User: The target is sorting nexin-3 from Schizosaccharomyces pombe, with this sequence: MDKLSRPEIRQQTTQQMYDVPENILEIDVINPQTHGIGRNMFTTYEIVCRTNMPYFRLHNSSVRRRYSEFEKFHDMLERESGRVSIPPLPGKIFTQRFRDDVIEERRQGLENFLRLVAGHPLIQTHSRVLSSFLQSPEFKPTP

The starting design is a 90-residue minibinder: SEPEELADYIEDLIKKGPYSTNTRYQSRWLVRLYRQYRKDEKARKEMGKVLREYAEQLVKLRDSSDPKVYQEAAQKQLELILRIEKFLSQ

Predicted starting complex, target first:
Amino acid sequence: MDKLSRPEIRQQTTQQMYDVPENILEIDVINPQTHGIGRNMFTTYEIVCRTNMPYFRLHNSSVRRRYSEFEKFHDMLERESGRVSIPPLPGKIFTQRFRDDVIEERRQGLENFLRLVAGHPLIQTHSRVLSSFLQSPEFKPTP
Amino acid sequence: SEPEELADYIEDLIKKGPYSTNTRYQSRWLVRLYRQYRKDEKARKEMGKVLREYAEQLVKLRDSSDPKVYQEAAQKQLELILRIEKFLSQ
């Protein structure tokens, strides 16, 4: 039911109104979840992706990522995109990391970060780092 | 200043207008890039030109029903993003 419970956007985009094929890359960061106990506690976030772009294997996907995986992604993206100024991640949090309001602020920052990165035309069309981070079941540094 | 007003205008256009998520994400990338480099006077001047031309394409996308105009505007927006990235990498 989850995949069928989200209504499609009813307002047409300018691109849809003109019946021109449009590149779609839609990203939501949702459902933070805290795992582990004590010093081993961490939060993961669900990344939902809808896309028709050729570097992406799945038209619809959901994966879970934690902040340290976003850090690795940021580093890999900077190396892949050497001439592109990659925006910073939201900052690390050292205190009260598991309060609901702190987690929600980070969720919004991570969502904004991904949407900014996905807005760059060369990254969205050519980055295997981006497509892997958004869709691979496990995010691993590639050789 | 005019570049700052143009950046604000672009954000207002994408907030209120019927633009795709791709166009909104791209527009936010451009505005963020301006705000990151706006203290450098040469960058500020060049980015002002890019912001004005980009805003013109957003208006064309909003106001035209002609698929050819749409394709030309989208191509111009891509060229503007790439132009400023090249300028800033120098």

Where on the target does it sit?

Advisor: Binder helices 2 and 4 lie against the target's R115–Q124 stretch, the loop at V84–P87 and the strand around E26, with further contacts near the target's N-terminus. All structures and binding effects here are computed predictions, not experimental measurements. Each variant is compared with the baseline, the best design so far.

User: What do the binder mutations Q26M, S65V and Y70N do together?

Advisor: Q26 in helix 2 grazes target G119 and P121, and loop residue S65 makes a backbone hydrogen bond to target Y18. Y70 in helix 4 hydrogen-bonds to target Q15 and rests against Q15, Y18 and V20. The variant ranks worse than the start. It cannot be placed reliably on the target, so contacts offer no explanation.

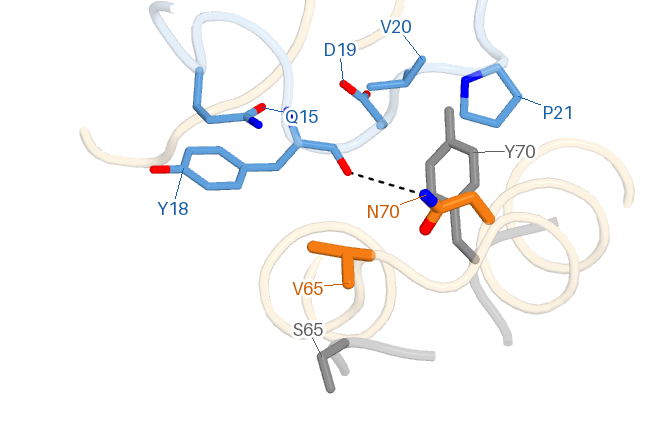
Y70N and S65V near target Q15, Y18 and V20, with old side chains gray, new ones orange and target residues blue. Only one of the repeated predictions is pictured each time, with dashes for its possible hydrogen bonds; the text goes by what most predictions agree on, which may be fewer bonds.

User: What about S89Q?

Advisor: S89 in helix 4 only brushes target R83. Computed binding goes down. The glutamine lies against R83 and bonds to its backbone, but hydrogen bonds to target T14, Y18 and S85 disappear, which may outweigh that gain.

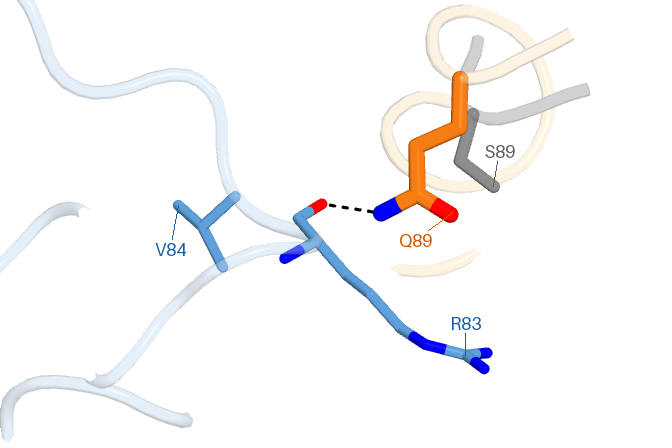
S89Q beside target R83 and V84.

User: And P18L?

Advisor: This loop proline touches target T14 and shares a backbone hydrogen bond with it. The variant scores below the baseline. The binder shifts, and the leucine meets target I9, R10 and Q11. Lost contacts with target Y18 and S85 may be the cost.

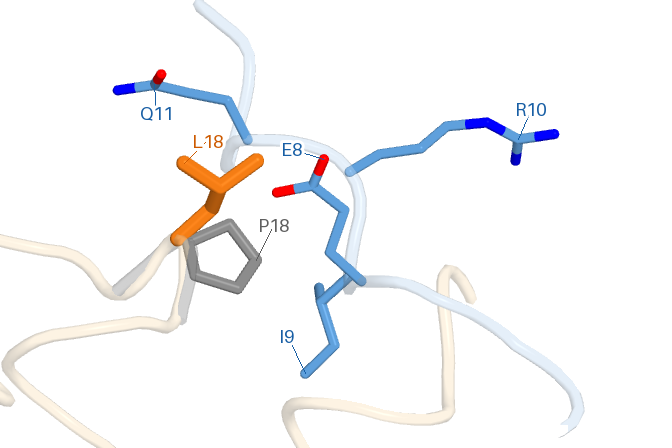
P18L near target I9, R10 and Q11, with the old binder overlaid on the new pose.

User: How do W29Y, R32W and Y70R fare?

Advisor: In helix 2, W29 contacts target V84–P87, L116, V117 and H120, while R32 bonds to the target's S85 backbone and touches P87 and L116. Y70 meets target Q15, Y18 and V20. The modelled interaction gets far stronger, and this variant becomes the baseline.

In a shifted pose, binder Y29 bonds to the target's S85 backbone and leans on H120. Binder W32 covers target S85–P88 and L116, while R70 has no lasting partner. Plausibly, tyrosine takes over the hydrogen bond while tryptophan's broad ring suits the nonpolar prolines and leucine, though no single mutation can be credited.

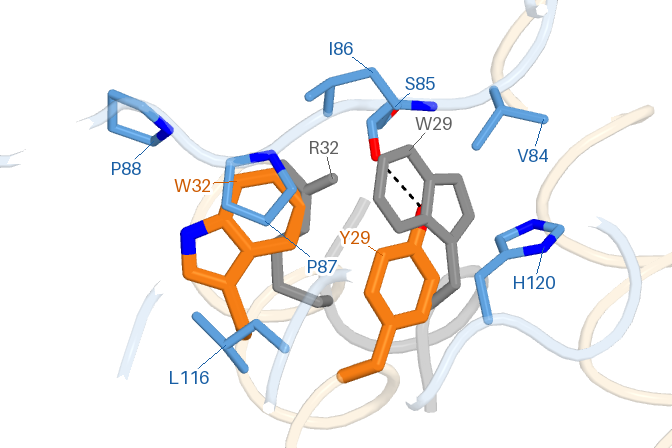
W29Y and R32W beside target V84–P88, L116 and H120.

User: What happens with Q26M, W32I and S65E?

Advisor: Binder Q26 skims target G119 and P121, W32 covers the proline-rich patch, and S65 now has no stable contact. This variant ranks far worse, with no dependable pose. Isoleucine may be too small to replace the ring, but Q26M appears in both variants lacking a reliable pose and could also be responsible.

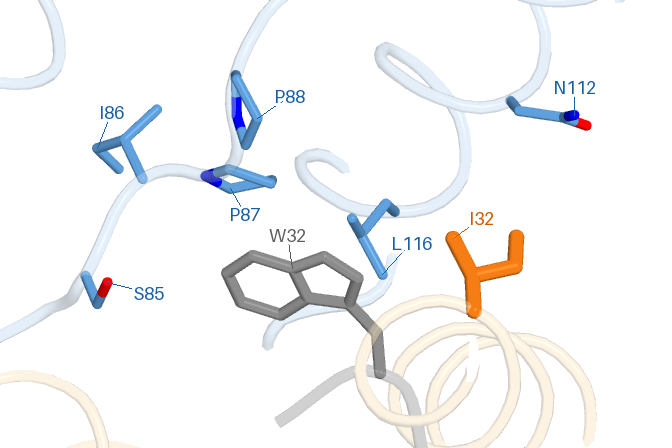
W32I beside target S85–P88 and L116.

User: What about S65D, P67S and Q71L?

Advisor: Neither S65 nor P67, early in helix 4, holds the target steadily, and nearby Q71 just reaches target V20. Computed binding is about unchanged, so the baseline stays. Binder S67 hydrogen-bonds to target Q11, L71 touches target Q16 and D19, and D65 stays free. Losses at target L25 and E26 may offset these gains.

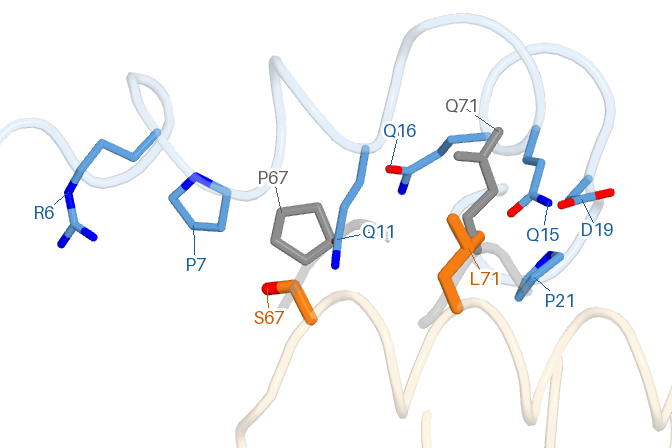
Q71L and P67S near target Q11, Q16 and D19.

User: And A74E?

Advisor: A74 in helix 4 has no regular contact with the target. The predicted effect is neutral, and the mutation is not kept. Glutamate finds no partner either, which probably explains the indifference.

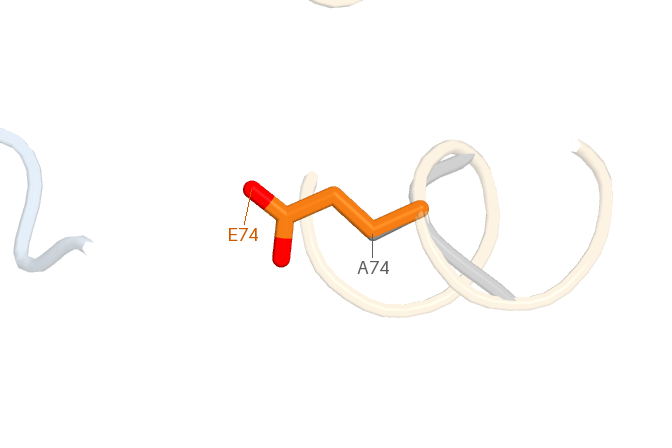
A74E, with the old binder overlaid on the new pose and no target residue close enough to draw.

User: What does R28F do?

Advisor: R28 in helix 2 only grazes target L116. The variant ranks level with the baseline and is set aside. The pose moves and binder S20 gains hydrogen bonds to target Q11 and E22, but the phenylalanine still hardly reaches L116, so its ring seems to add little.

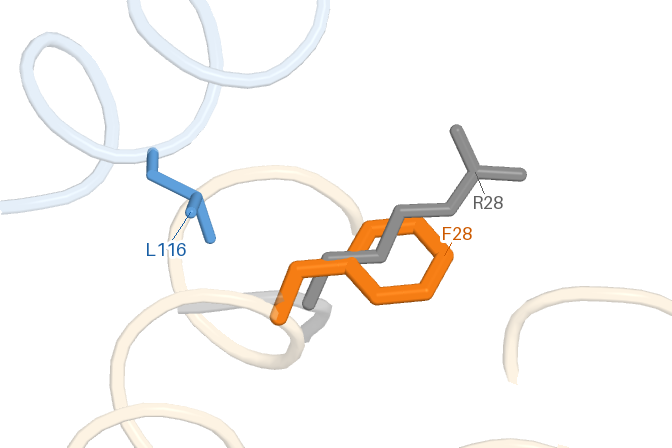
R28F near target L116.

User: How about T21S with R28G?

Advisor: T21 in helix 2 bonds to the backbone of target L25 and rests on target E26, while R28 brushes target L116. The variant scores above the baseline and replaces it. Both new residues make only glancing contact with those same partners, so the contacts do not explain the gain.

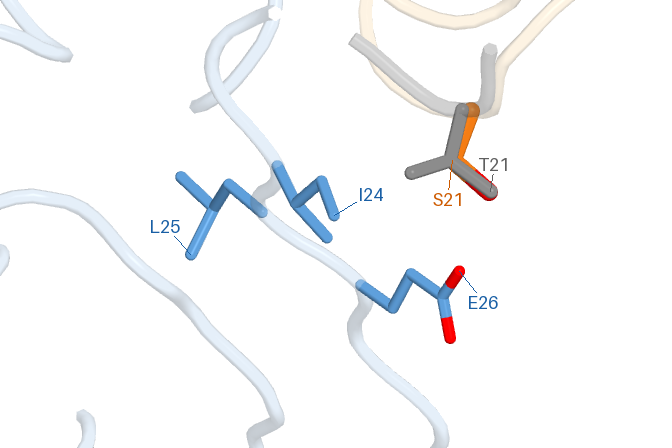
T21S beside target I24, L25 and E26.

User: What about Q26N?

Advisor: Binder Q26 makes marginal contact with target G119. Computed binding goes up slightly, and the mutation is carried forward. The asparagine hydrogen-bonds to the G119 backbone, and binder S21 and N22 both bond to the target's L25 backbone. Being one carbon shorter, it may place its amide better.

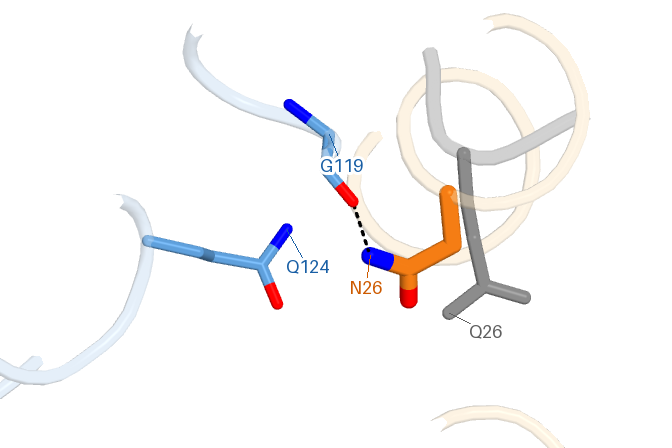
Q26N near target G119 and Q124.

User: And Y25N together with N26Q?

Advisor: Y25 in helix 2 lies against target I27, R115 and A118, hydrogen-bonding to R115 and the I27 backbone. Binder N26 holds the backbone of target G119. The predicted effect is negative. Binder N25 bonds to the target's L25 backbone and touches R115, but Q26 loses the G119 bond, and binder N22 lets go of target I24 and L25. Either mutation could contribute.

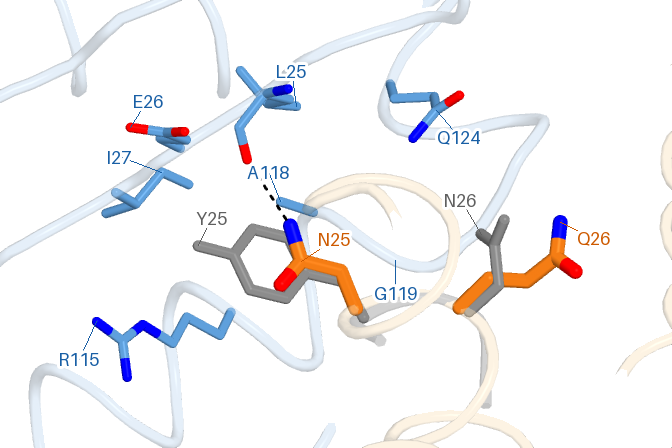
Y25N and N26Q near target L25, I27, R115 and G119.

User: What if Y25N is paired with E85L?

Advisor: Y25 again spans target I27, R115 and A118. Binder E85 in helix 4 sits against target H120, bonding to it and to the target's S85 backbone. The variant ranks about the same, leaving the baseline in place. Binder N25 bonds to the target's L25 backbone and touches A118, while the leucine stays against H120. That packing, or new bonds to target E26 and Q124, may compensate for the lost ones.

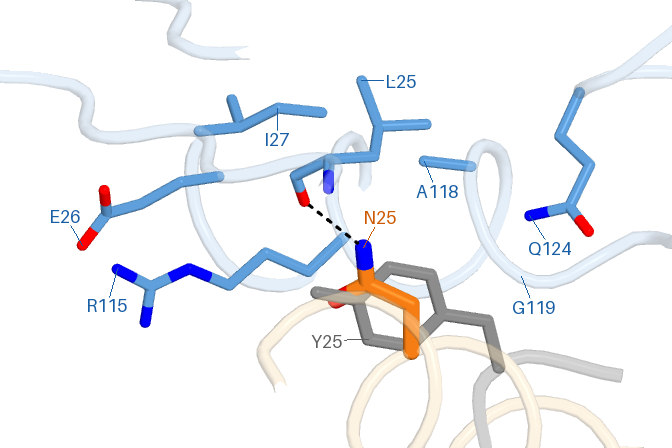
Y25N near target L25, A118 and Q124.

User: And Y25N alone?

Advisor: It replaces the same tyrosine, which bridges target I27 and R115. The modelled interaction holds steady, and the baseline keeps Y25. The asparagine bonds to the target's L25 backbone as binder N22 loses that bond. The ring therefore looks dispensable, which points to N26Q as the liability in the earlier pair.

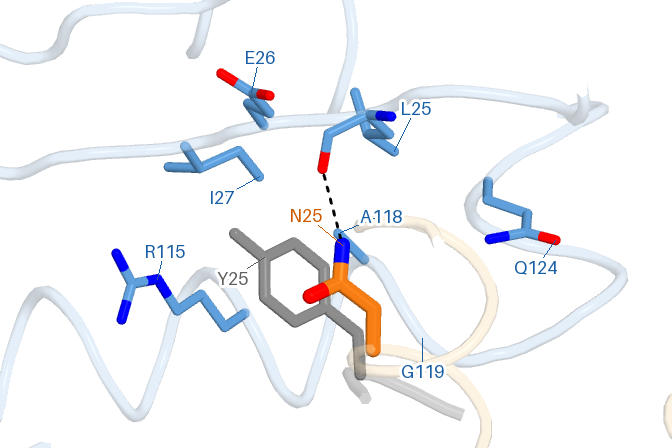
Y25N beside target L25, E26 and I27.

User: What do G17N and Y29W do?

Advisor: Loop residue G17 has no persistent target contact. Y29 bonds to the target's S85 backbone and touches G119 and H120. The variant scores far below the baseline. Binder N17 remains unengaged, while W29 spreads over target V84, P87, L116, G119 and H120 without the S85 bond. Losing tyrosine's hydroxyl is a likely cause, although replacing a flexible glycine could also matter.

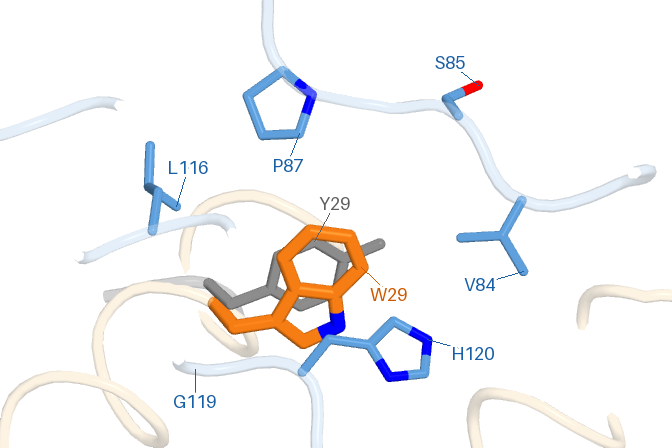
Y29W among target V84, S85, P87, L116 and H120.

User: Which design ranks best overall?

Advisor: The one carrying T21S, Q26N, R28G, W29Y, R32W and Y70R ranks far better than the start and has a confidently predicted interface. Its sequence is: SEPEELADYIEDLIKKGPYSSNTRYNSGYLVWLYRQYRKDEKARKEMGKVLREYAEQLVKLRDSSDPKVRQEAAQKQLELILRIEKFLSQ

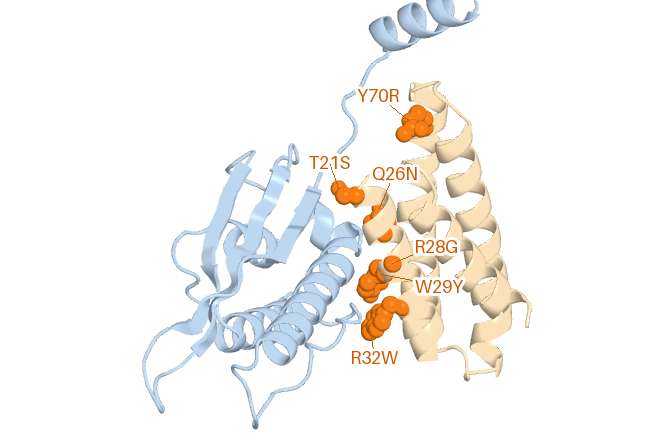
The whole final complex, with the target pale blue, the binder pale orange and side chains that differ from the start as orange spheres.

User: What does this target want from a binder?

Advisor: The predictions favor a helix 2 that combines nonpolar packing with hydrogen bonds to the target's backbone. That means tryptophan at binder position 32 over target P87, P88 and L116, tyrosine at 29 reaching target S85 and, for a slight gain, asparagine at 26 reaching target G119. The support for 29 and 32 comes only from combined mutations.

Small polar residues at binder positions 21 and 22 meet the target strand, and serine at 21 is favored jointly with glycine at 28. Position 25 accepts tyrosine or asparagine. In helix 4, nonpolar L78, I81 and L82 cover target P121 and L122, though they are never varied. Binder position 85 meets target H120 as glutamate or leucine, and R70 forms a salt bridge with target E22 in the final model.

The predictions disfavor P18L and S89Q, as well as the combinations containing Q26M, W32I or Y29W. Extra contacts around the edge of the site bring no dependable gain in computed binding.